# Mutating a minibinder against a plant histone-fold protein

The target was a transcription factor CBF/NF-Y/archaeal histone domain-containing protein from Mesangiospermae.

Target sequence: MEPMDIVGKSKEDVSLPKSTMFKIIKEMLPPDVRVARDTQDLLVECCVEFINLVSSESNEVCNREDKKTIAPEHVLKALEVLGFGEYIEEVYAAYEHHKLETLR

Starting binder: DDYDFDSEEQVKIIFKAFRKFHKVLIINFIYVADDNEDKGNFTEEEFKKFVLSESKFKEALKKLVKR

The predicted pose of the binder on its target:
Amino acid sequence: MEPMDIVGKSKEDVSLPKSTMFKIIKEMLPPDVRVARDTQDLLVECCVEFINLVSSESNEVCNREDKKTIAPEHVLKALEVLGFGEYIEEVYAAYEHHKLETLR
Amino acid sequence: DDYDFDSEEQVKIIFKAFRKFHKVLIINFIYVADDNEDKGNFTEEEFKKFVLSESKFKEALKKLVKR
């Protein structure tokens, strides 16, 4: 049995699909809009940071409340802490609509 | 002229798309958290990976764009 000496050494999420994120952003743009390469890189980097920031803060809120499972209220609280409170009302409305869709 | 280099107009269009992208991400975070609450504990890394799933992201985006 060979020792595994590199397990968990990656300090970055290799699962963060940079090109996929920009592809999705591009789908939201008019088809004739061109985005400079530097702007593309900046947008992707911001998205990566946003995902990491919200995930980490949601986990922190969950831990502070002595919960084992990240729940929607933890995500909403994290958004408020991070200064994304302006999205909360719209997100909450979408979440309520989603719950209705998932009813059998 | 196929392009007005006035970056102000282009920036507004890009920023609008970027804001929509953030809303979709946030909604997807909520969906993942809701599923996590019902089915068990995702680690922080699993939570991030699910949010980044291309198929789930595109599905959420369709719902947001289609009215």

All structures and outcomes described here came from computational predictions of the interface, and none was measured.

## The binder's three helices

Through p.Asp34Ser in helix 1 and p.Glu44Arg in helix 2, the binder's predicted affinity fell. Two negative charges were removed, but neither design could be placed reliably on the target, so contacts offered no explanation. The starting binder remained the parent, meaning the best design so far.

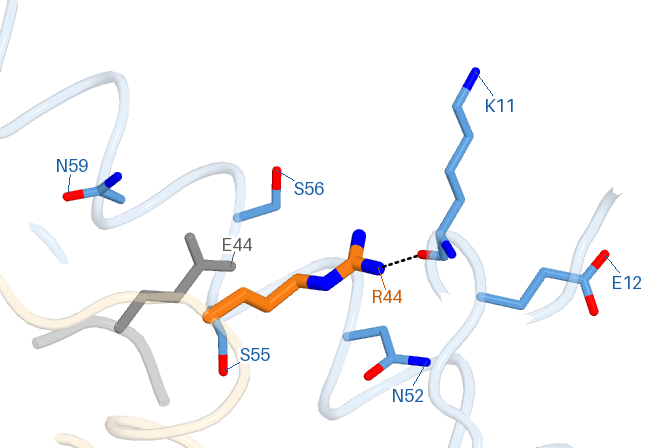
The p.Glu44Arg site near target Asn52, Ser55, Ser56 and Asn59, with the old side chain gray, the new one orange and target residues blue. Dashes in these pictures mark polar contacts in a single prediction; the text counts only contacts that most of the models share.

Incorporating p.Ala33Met in helix 1 and p.Glu54Thr in helix 3 reduced predicted affinity. Methionine is bulkier than alanine, and threonine favors helices less than glutamate, but without a dependable pose neither could be blamed. Both were dropped.

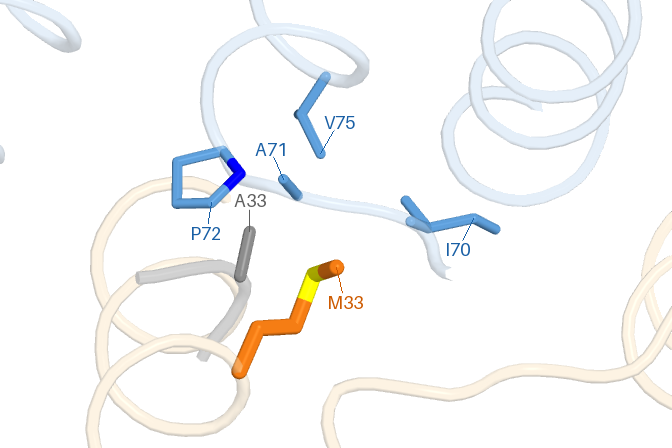
The p.Ala33Met site with target Ile70, Ala71, Pro72 and Val75.

What p.Phe18Tyr and p.Tyr31Arg, both in helix 1, produced was essentially unaltered predicted binding. This variant could be placed: Tyr18 lay against target Leu43, Cys46 and Cys47 and hydrogen-bonded to the Cys46 backbone, while Arg31 met target His98. Plausible contacts alone did not earn it the parent's place.

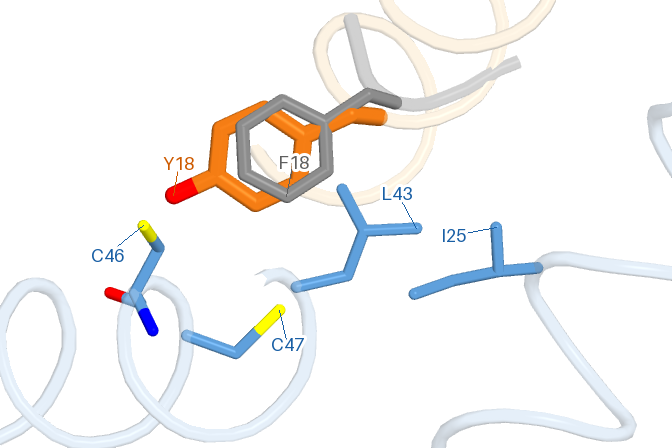
The p.Phe18Tyr site with target Ile25, Leu43, Cys46 and Cys47.

With p.Phe21Leu in helix 1 and p.Lys63Phe in helix 3, the binder was expected to bind about as tightly. Leu21 sat among the target's nonpolar Ile25, Met28 and Cys47, and Phe63 touched target Ala94 and His97. The parent offered no trustworthy contacts for comparison, and it stayed.

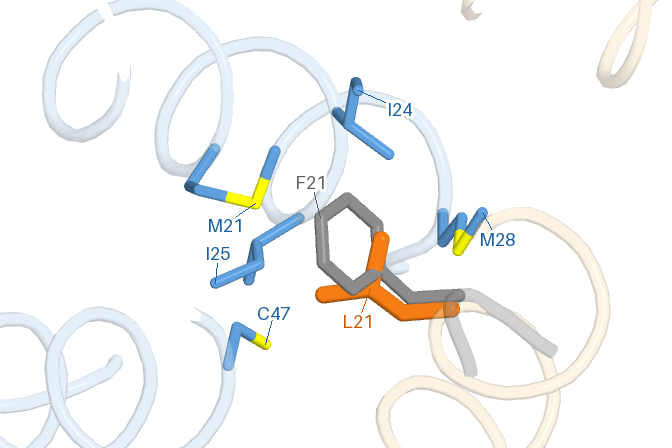
The p.Phe21Leu site with target Met21, Ile24, Ile25, Met28 and Cys47.

Together, p.Ala17Leu and p.Lys20Tyr in helix 1 and p.Glu54Arg in helix 3 appeared inconsequential for predicted binding. Leu17 and Tyr20 both covered target Met28, and Leu17 also reached target Leu43, while Arg54 found no consistent partner. The added hydrophobic bulk was not carried forward.

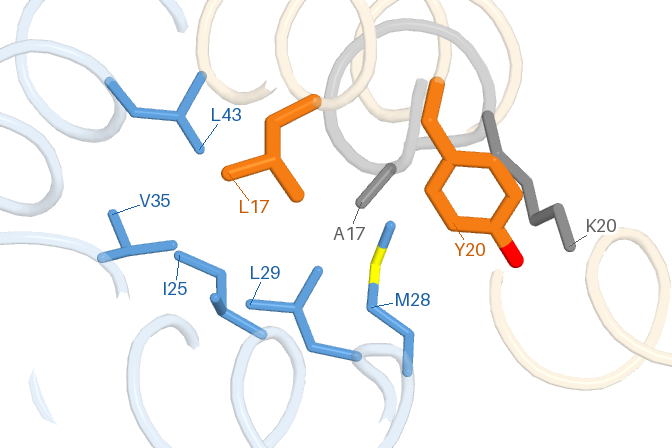
The p.Ala17Leu and p.Lys20Tyr sites with target Met28, Leu29 and Leu43.

The predicted affinity of the variant with p.Gln10Tyr and p.Arg19Ile, both in helix 1, came out about even with the parent's. Tyr10 rested on target Val33 and Ile19 on target Tyr87. Both were reasonable nonpolar pairings, yet the parent was retained.

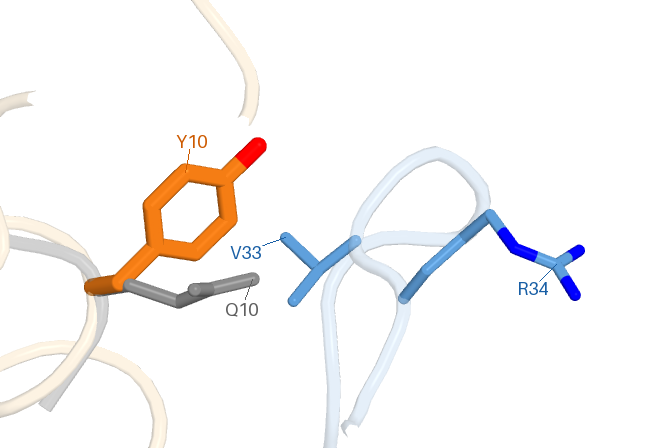
The p.Gln10Tyr site with target Val33 and Arg34.

Through p.Ala33Arg, p.Phe47Ala and p.Glu54Pro, in helices 1, 2 and 3 respectively, predicted affinity dropped. No reliable pose emerged. Losing an aromatic ring or putting proline in a helix could have unsettled the binder's fold, though that was only an inference. The variant was discarded.

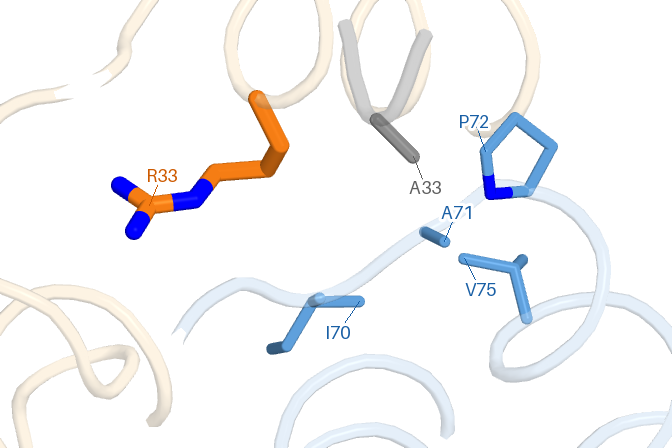
The p.Ala33Arg site with target Ile70, Ala71, Pro72 and Val75.

Incorporating p.Phe21Leu and p.Tyr31Ile barely altered predicted affinity. Two aromatic residues of helix 1 became smaller aliphatic ones, but the binder's placement stayed uncertain, leaving no contacts to interpret. The parent stood.

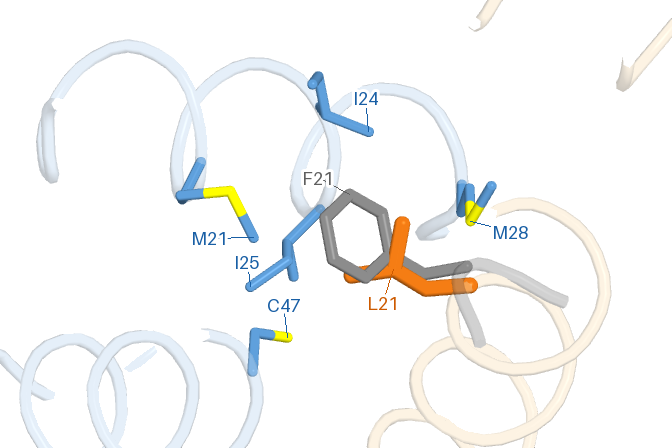
The p.Phe21Leu site with target Met21, Ile24, Ile25, Met28 and Cys47.

What p.Tyr31Ile, p.Glu44Ala and p.Lys63Glu produced was much the same predicted binding. These mutations, one per helix, removed a ring, removed a charge and reversed another charge. The docking remained unresolved, and none was kept.

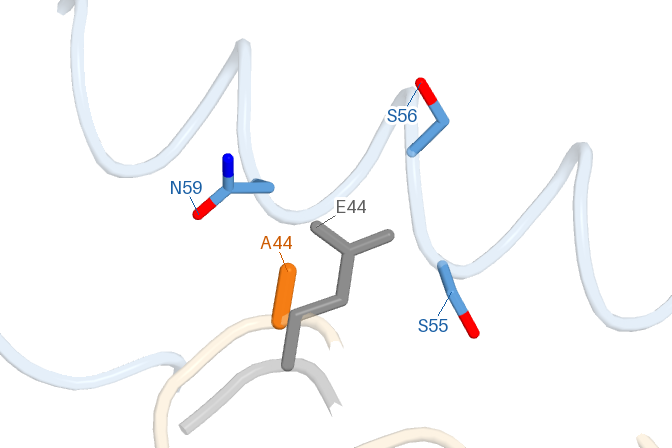
The p.Glu44Ala site with target Ser55, Ser56 and Asn59.

With p.Tyr31Phe in helix 1 and p.Glu45Lys in helix 2, the binder was expected to hold on about as well. Phe31 leaned on target His98, as Arg31 had, so that contact did not require a tyrosine. Lys45 touched target Val14. The parent was unchanged.

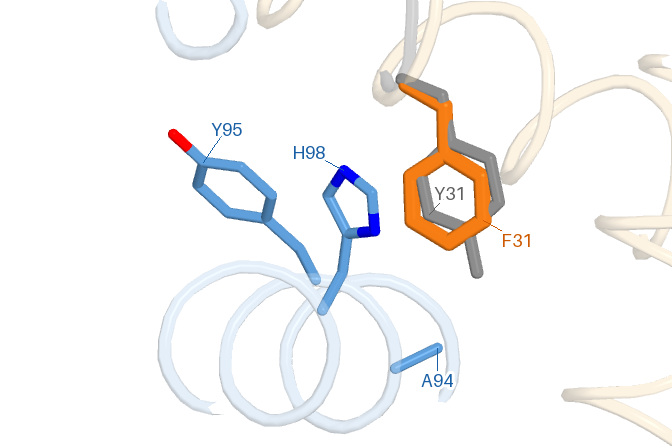
The p.Tyr31Phe site with target Ala94, Tyr95 and His98.

## The loops and their neighboring helices

The combination of p.Asp6Tyr in the N-terminal loop with p.Leu64Phe and p.Val65Arg in helix 3 appeared highly beneficial to predicted binding. Where the parent had lacked a credible pose, Tyr6 now lay on target Val35 and Thr39 and hydrogen-bonded to Thr39 and the Ala36 backbone. Tyrosine suits such a site, offering a ring for packing and a hydroxyl for polar partners. Arg65 formed a salt bridge with target Glu27, which valine could not have done, while Phe64 made no persistent target contact. Tyr6 and Arg65 may have anchored the binder's two ends, although no mutation was tested alone. This variant became the parent.

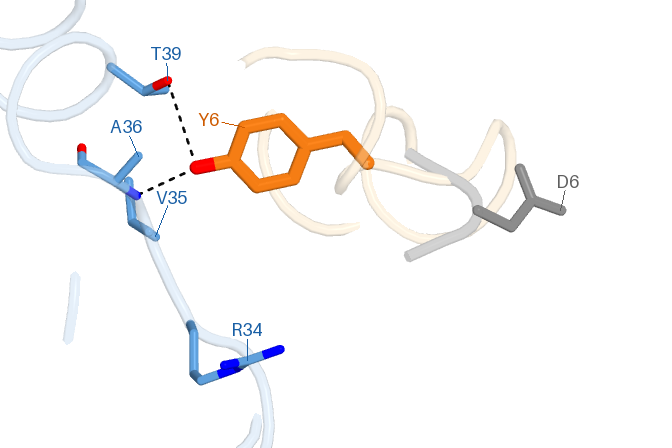
The p.Asp6Tyr site with target Val35, Ala36 and Thr39, the old binder overlaid on the new pose.

The predicted affinity of the variant with p.Ile13Ala in helix 1 and p.Gly40Glu in the following loop came out ahead. Ala13 kept isoleucine's contact with target Pro30, and neighboring binder Ile14 gained target Leu29 and Leu43, perhaps because the smaller residue let the helix settle. Gly40 had only grazed target Thr69, whereas Glu40 hydrogen-bonded to it through its own backbone, suggesting a role for loop shape more than charge. Binder Phe29 and Ile30 lost some packing, but both mutations passed into the new parent.

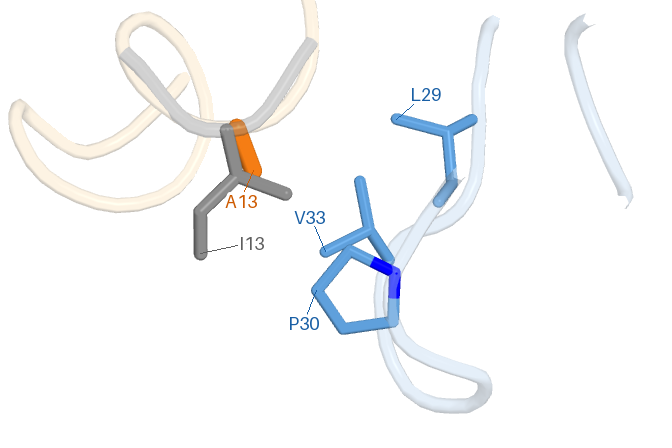
The p.Ile13Ala site with target Leu29, Pro30 and Val33.

Through p.Asp34Glu in helix 1 and the loop mutations p.Glu40Gly and p.Asn41Leu, predicted affinity declined. Glu34 kept target Pro72, added Tyr95 and hydrogen-bonded to His98, though binder Asp35 lost its own bond to that histidine. Gly40 and Leu41 merely brushed target Thr69, and Asn41's contact with target Lys68 disappeared. Backbone hydrogen bonds from binder residues 39, 40 and 42 to this target loop were lost too, plausibly outweighing the packing that binder Phe29 and Ile30 recovered. The parent stayed.

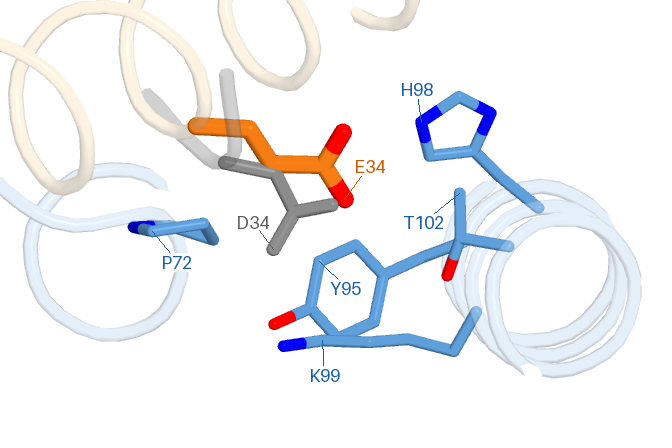
The p.Asp34Glu site with target Pro72, Tyr95 and His98.

## The hydrophobic face and its rim

Incorporating p.Ile26Thr in helix 1 and p.Asn41His in the loop lowered predicted affinity. Ile26 had fitted among target Phe50, Leu79, Tyr87 and Val91, and the smaller, polar threonine lost both aromatic partners. His41 preserved asparagine's contact with target Lys68. An underfilled hydrophobic pocket was therefore the likelier cause, though it was not isolated. Neither mutation was kept.

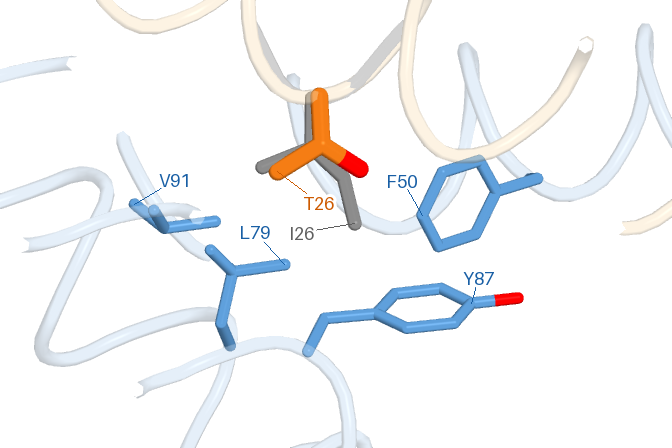
The p.Ile26Thr site with target Phe50, Leu79, Tyr87 and Val91.

What p.Glu54Tyr in helix 3 and p.Arg67Trp at the C-terminus produced was weaker predicted binding. Tyr54 kept glutamate's contact with target Leu16 and added Thr20. Trp67 lay on target Val91 and Ala94, whereas arginine had only skimmed Glu90. The extra packing did not explain the decline, and the parent was retained.

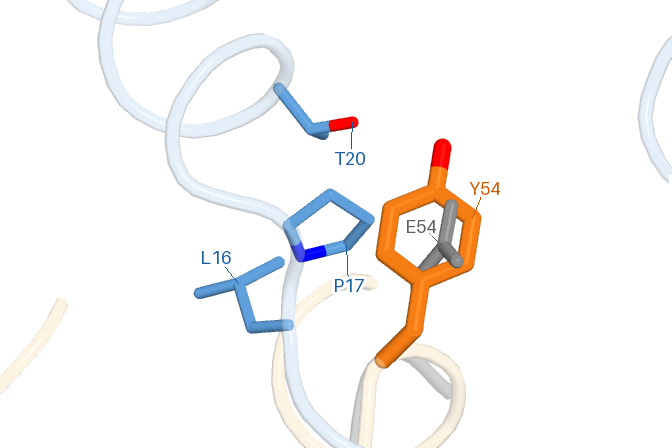
The p.Glu54Tyr site with target Leu16, Pro17 and Thr20.

With p.Phe21Leu in helix 1 and p.Leu52Ala in helix 2, the binder was expected to bind about as tightly. Leu21 kept target Met21, Ile25 and Cys47 but lost Ile24. Ala52 gave up leucine's packing on target Ile51 and its backbone hydrogen bond with target Leu16. Binder Leu25 gained target Cys47 and binder Glu44 rearranged its hydrogen bonds around target Ser56 and Asn59, which may have compensated. The parent remained.

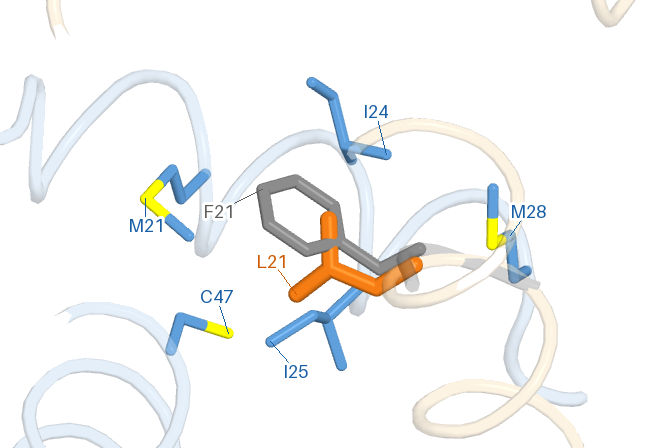
The p.Phe21Leu site with target Met21, Ile24, Ile25, Met28 and Cys47.

The helix 1 pair p.Ala33Trp and p.Asp34Thr appeared severely detrimental to predicted binding. Trp33 touched target Ala71 and Pro72, just as the much smaller alanine had. Thr34 kept target His98 but exchanged Pro72 for Thr102. Further along, binder Leu25 lost target Phe50, and binder Ile26 lost target Leu79 and Tyr87. The bulky indole may have levered the helix off its hydrophobic seat, though threonine's share was unknown. The variant was discarded.

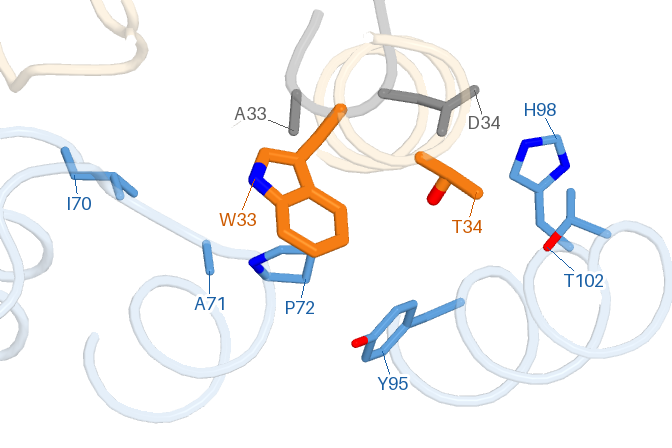
The p.Ala33Trp and p.Asp34Thr sites with target Ala71, Pro72, His98 and Thr102, the old binder overlaid on the new pose.

The predicted affinity of the variant with p.His22Met and p.Ile27His, both in helix 1, came out ahead of the parent's. Met22 kept histidine's contact with target Phe50 and traded Tyr87 for Phe84, placing a flexible, nonpolar chain against aromatic rings. Ile27 had touched target Ala94, whereas His27 packed against and hydrogen-bonded to target Glu90. Each side chain arguably matched its surroundings better. Binder Ser53 and Lys63 also gained hydrogen bonds, to target Asp13 and His98 respectively. This variant became the parent.

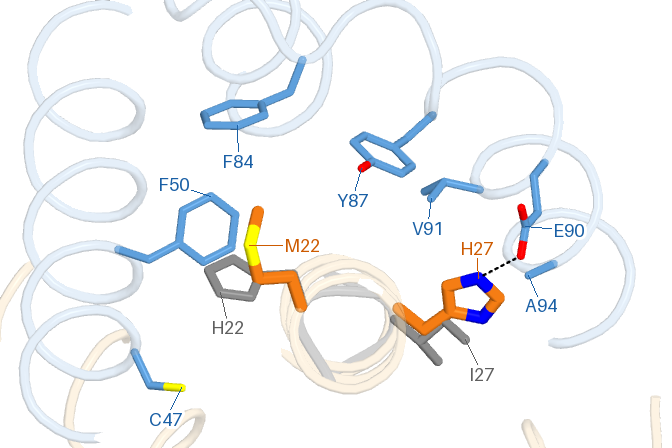
The p.His22Met and p.Ile27His sites with target Phe50, Phe84, Tyr87, Glu90 and Ala94.

Through p.Phe21Leu in helix 1 and p.Glu44Leu in helix 2, predicted affinity fell sharply. Leu21 kept target Ile25 and Cys47 but lost Met21 and Ile24. Leu44 lost target Ser56 and set a greasy side chain against the polar Ser55 and Asn59, while binder Glu40 lost its backbone bond to target Thr69. Since p.Phe21Leu had been tolerated in other variants, suspicion fell on Leu44 or the combination. The parent was kept.

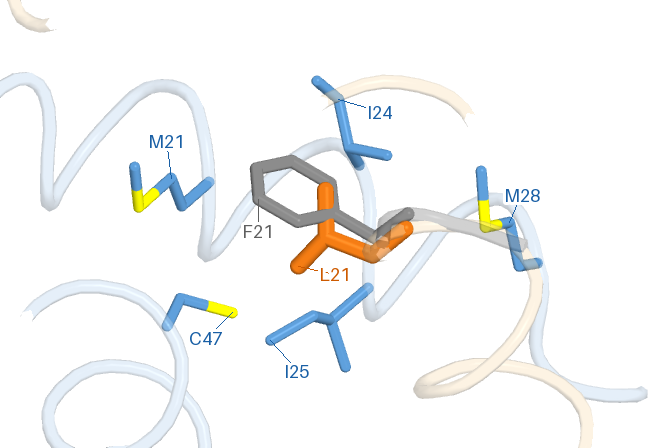
The p.Phe21Leu site with target Met21, Ile24, Ile25, Met28 and Cys47.

## The interface as a whole

The best design carried p.Asp6Tyr, p.Ile13Ala, p.His22Met, p.Ile27His, p.Gly40Glu, p.Leu64Phe and p.Val65Arg. It had a confidently modelled interface and far better predicted binding than the starting binder.

Final binder: DDYDFYSEEQVKAIFKAFRKFMKVLIHNFIYVADDNEDKENFTEEEFKKFVLSESKFKEALKKFRKR

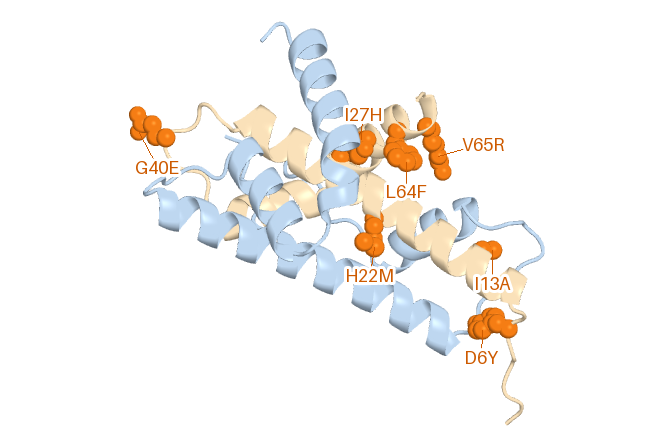
The final complex, with the target pale blue, the binder pale orange and side chains that differ from the start as orange spheres.

The predictions favored a hydrophobic face along binder helix 1. Ile14, Phe18 and Phe21 covered the target surface around Ile24, Leu29, Leu43 and Cys47, while Met22, Leu25, Ile26, Phe29 and Ile30 covered the one around Phe50, Leu79, Phe84 and Val91. Alanine sufficed at binder positions 13 and 33, facing target prolines.

Around that face, the favored designs supplied polar partners: binder Tyr6 for target Ala36 and Thr39, Arg65 for target Glu27, and His27 for target Glu90. They also paired the backbone of binder residues 39 to 42 with target Lys68, Thr69 and Ile70, and kept binder Glu44 beside the target's polar Ser55, Ser56 and Asn59.

Because mutations always came in groups, the warnings applied to combinations. The predictions disfavored variants that enlarged binder position 33, made 26 small and polar, loosened the loop around 40, put leucine at 44, or added aromatic bulk at 54 and 67.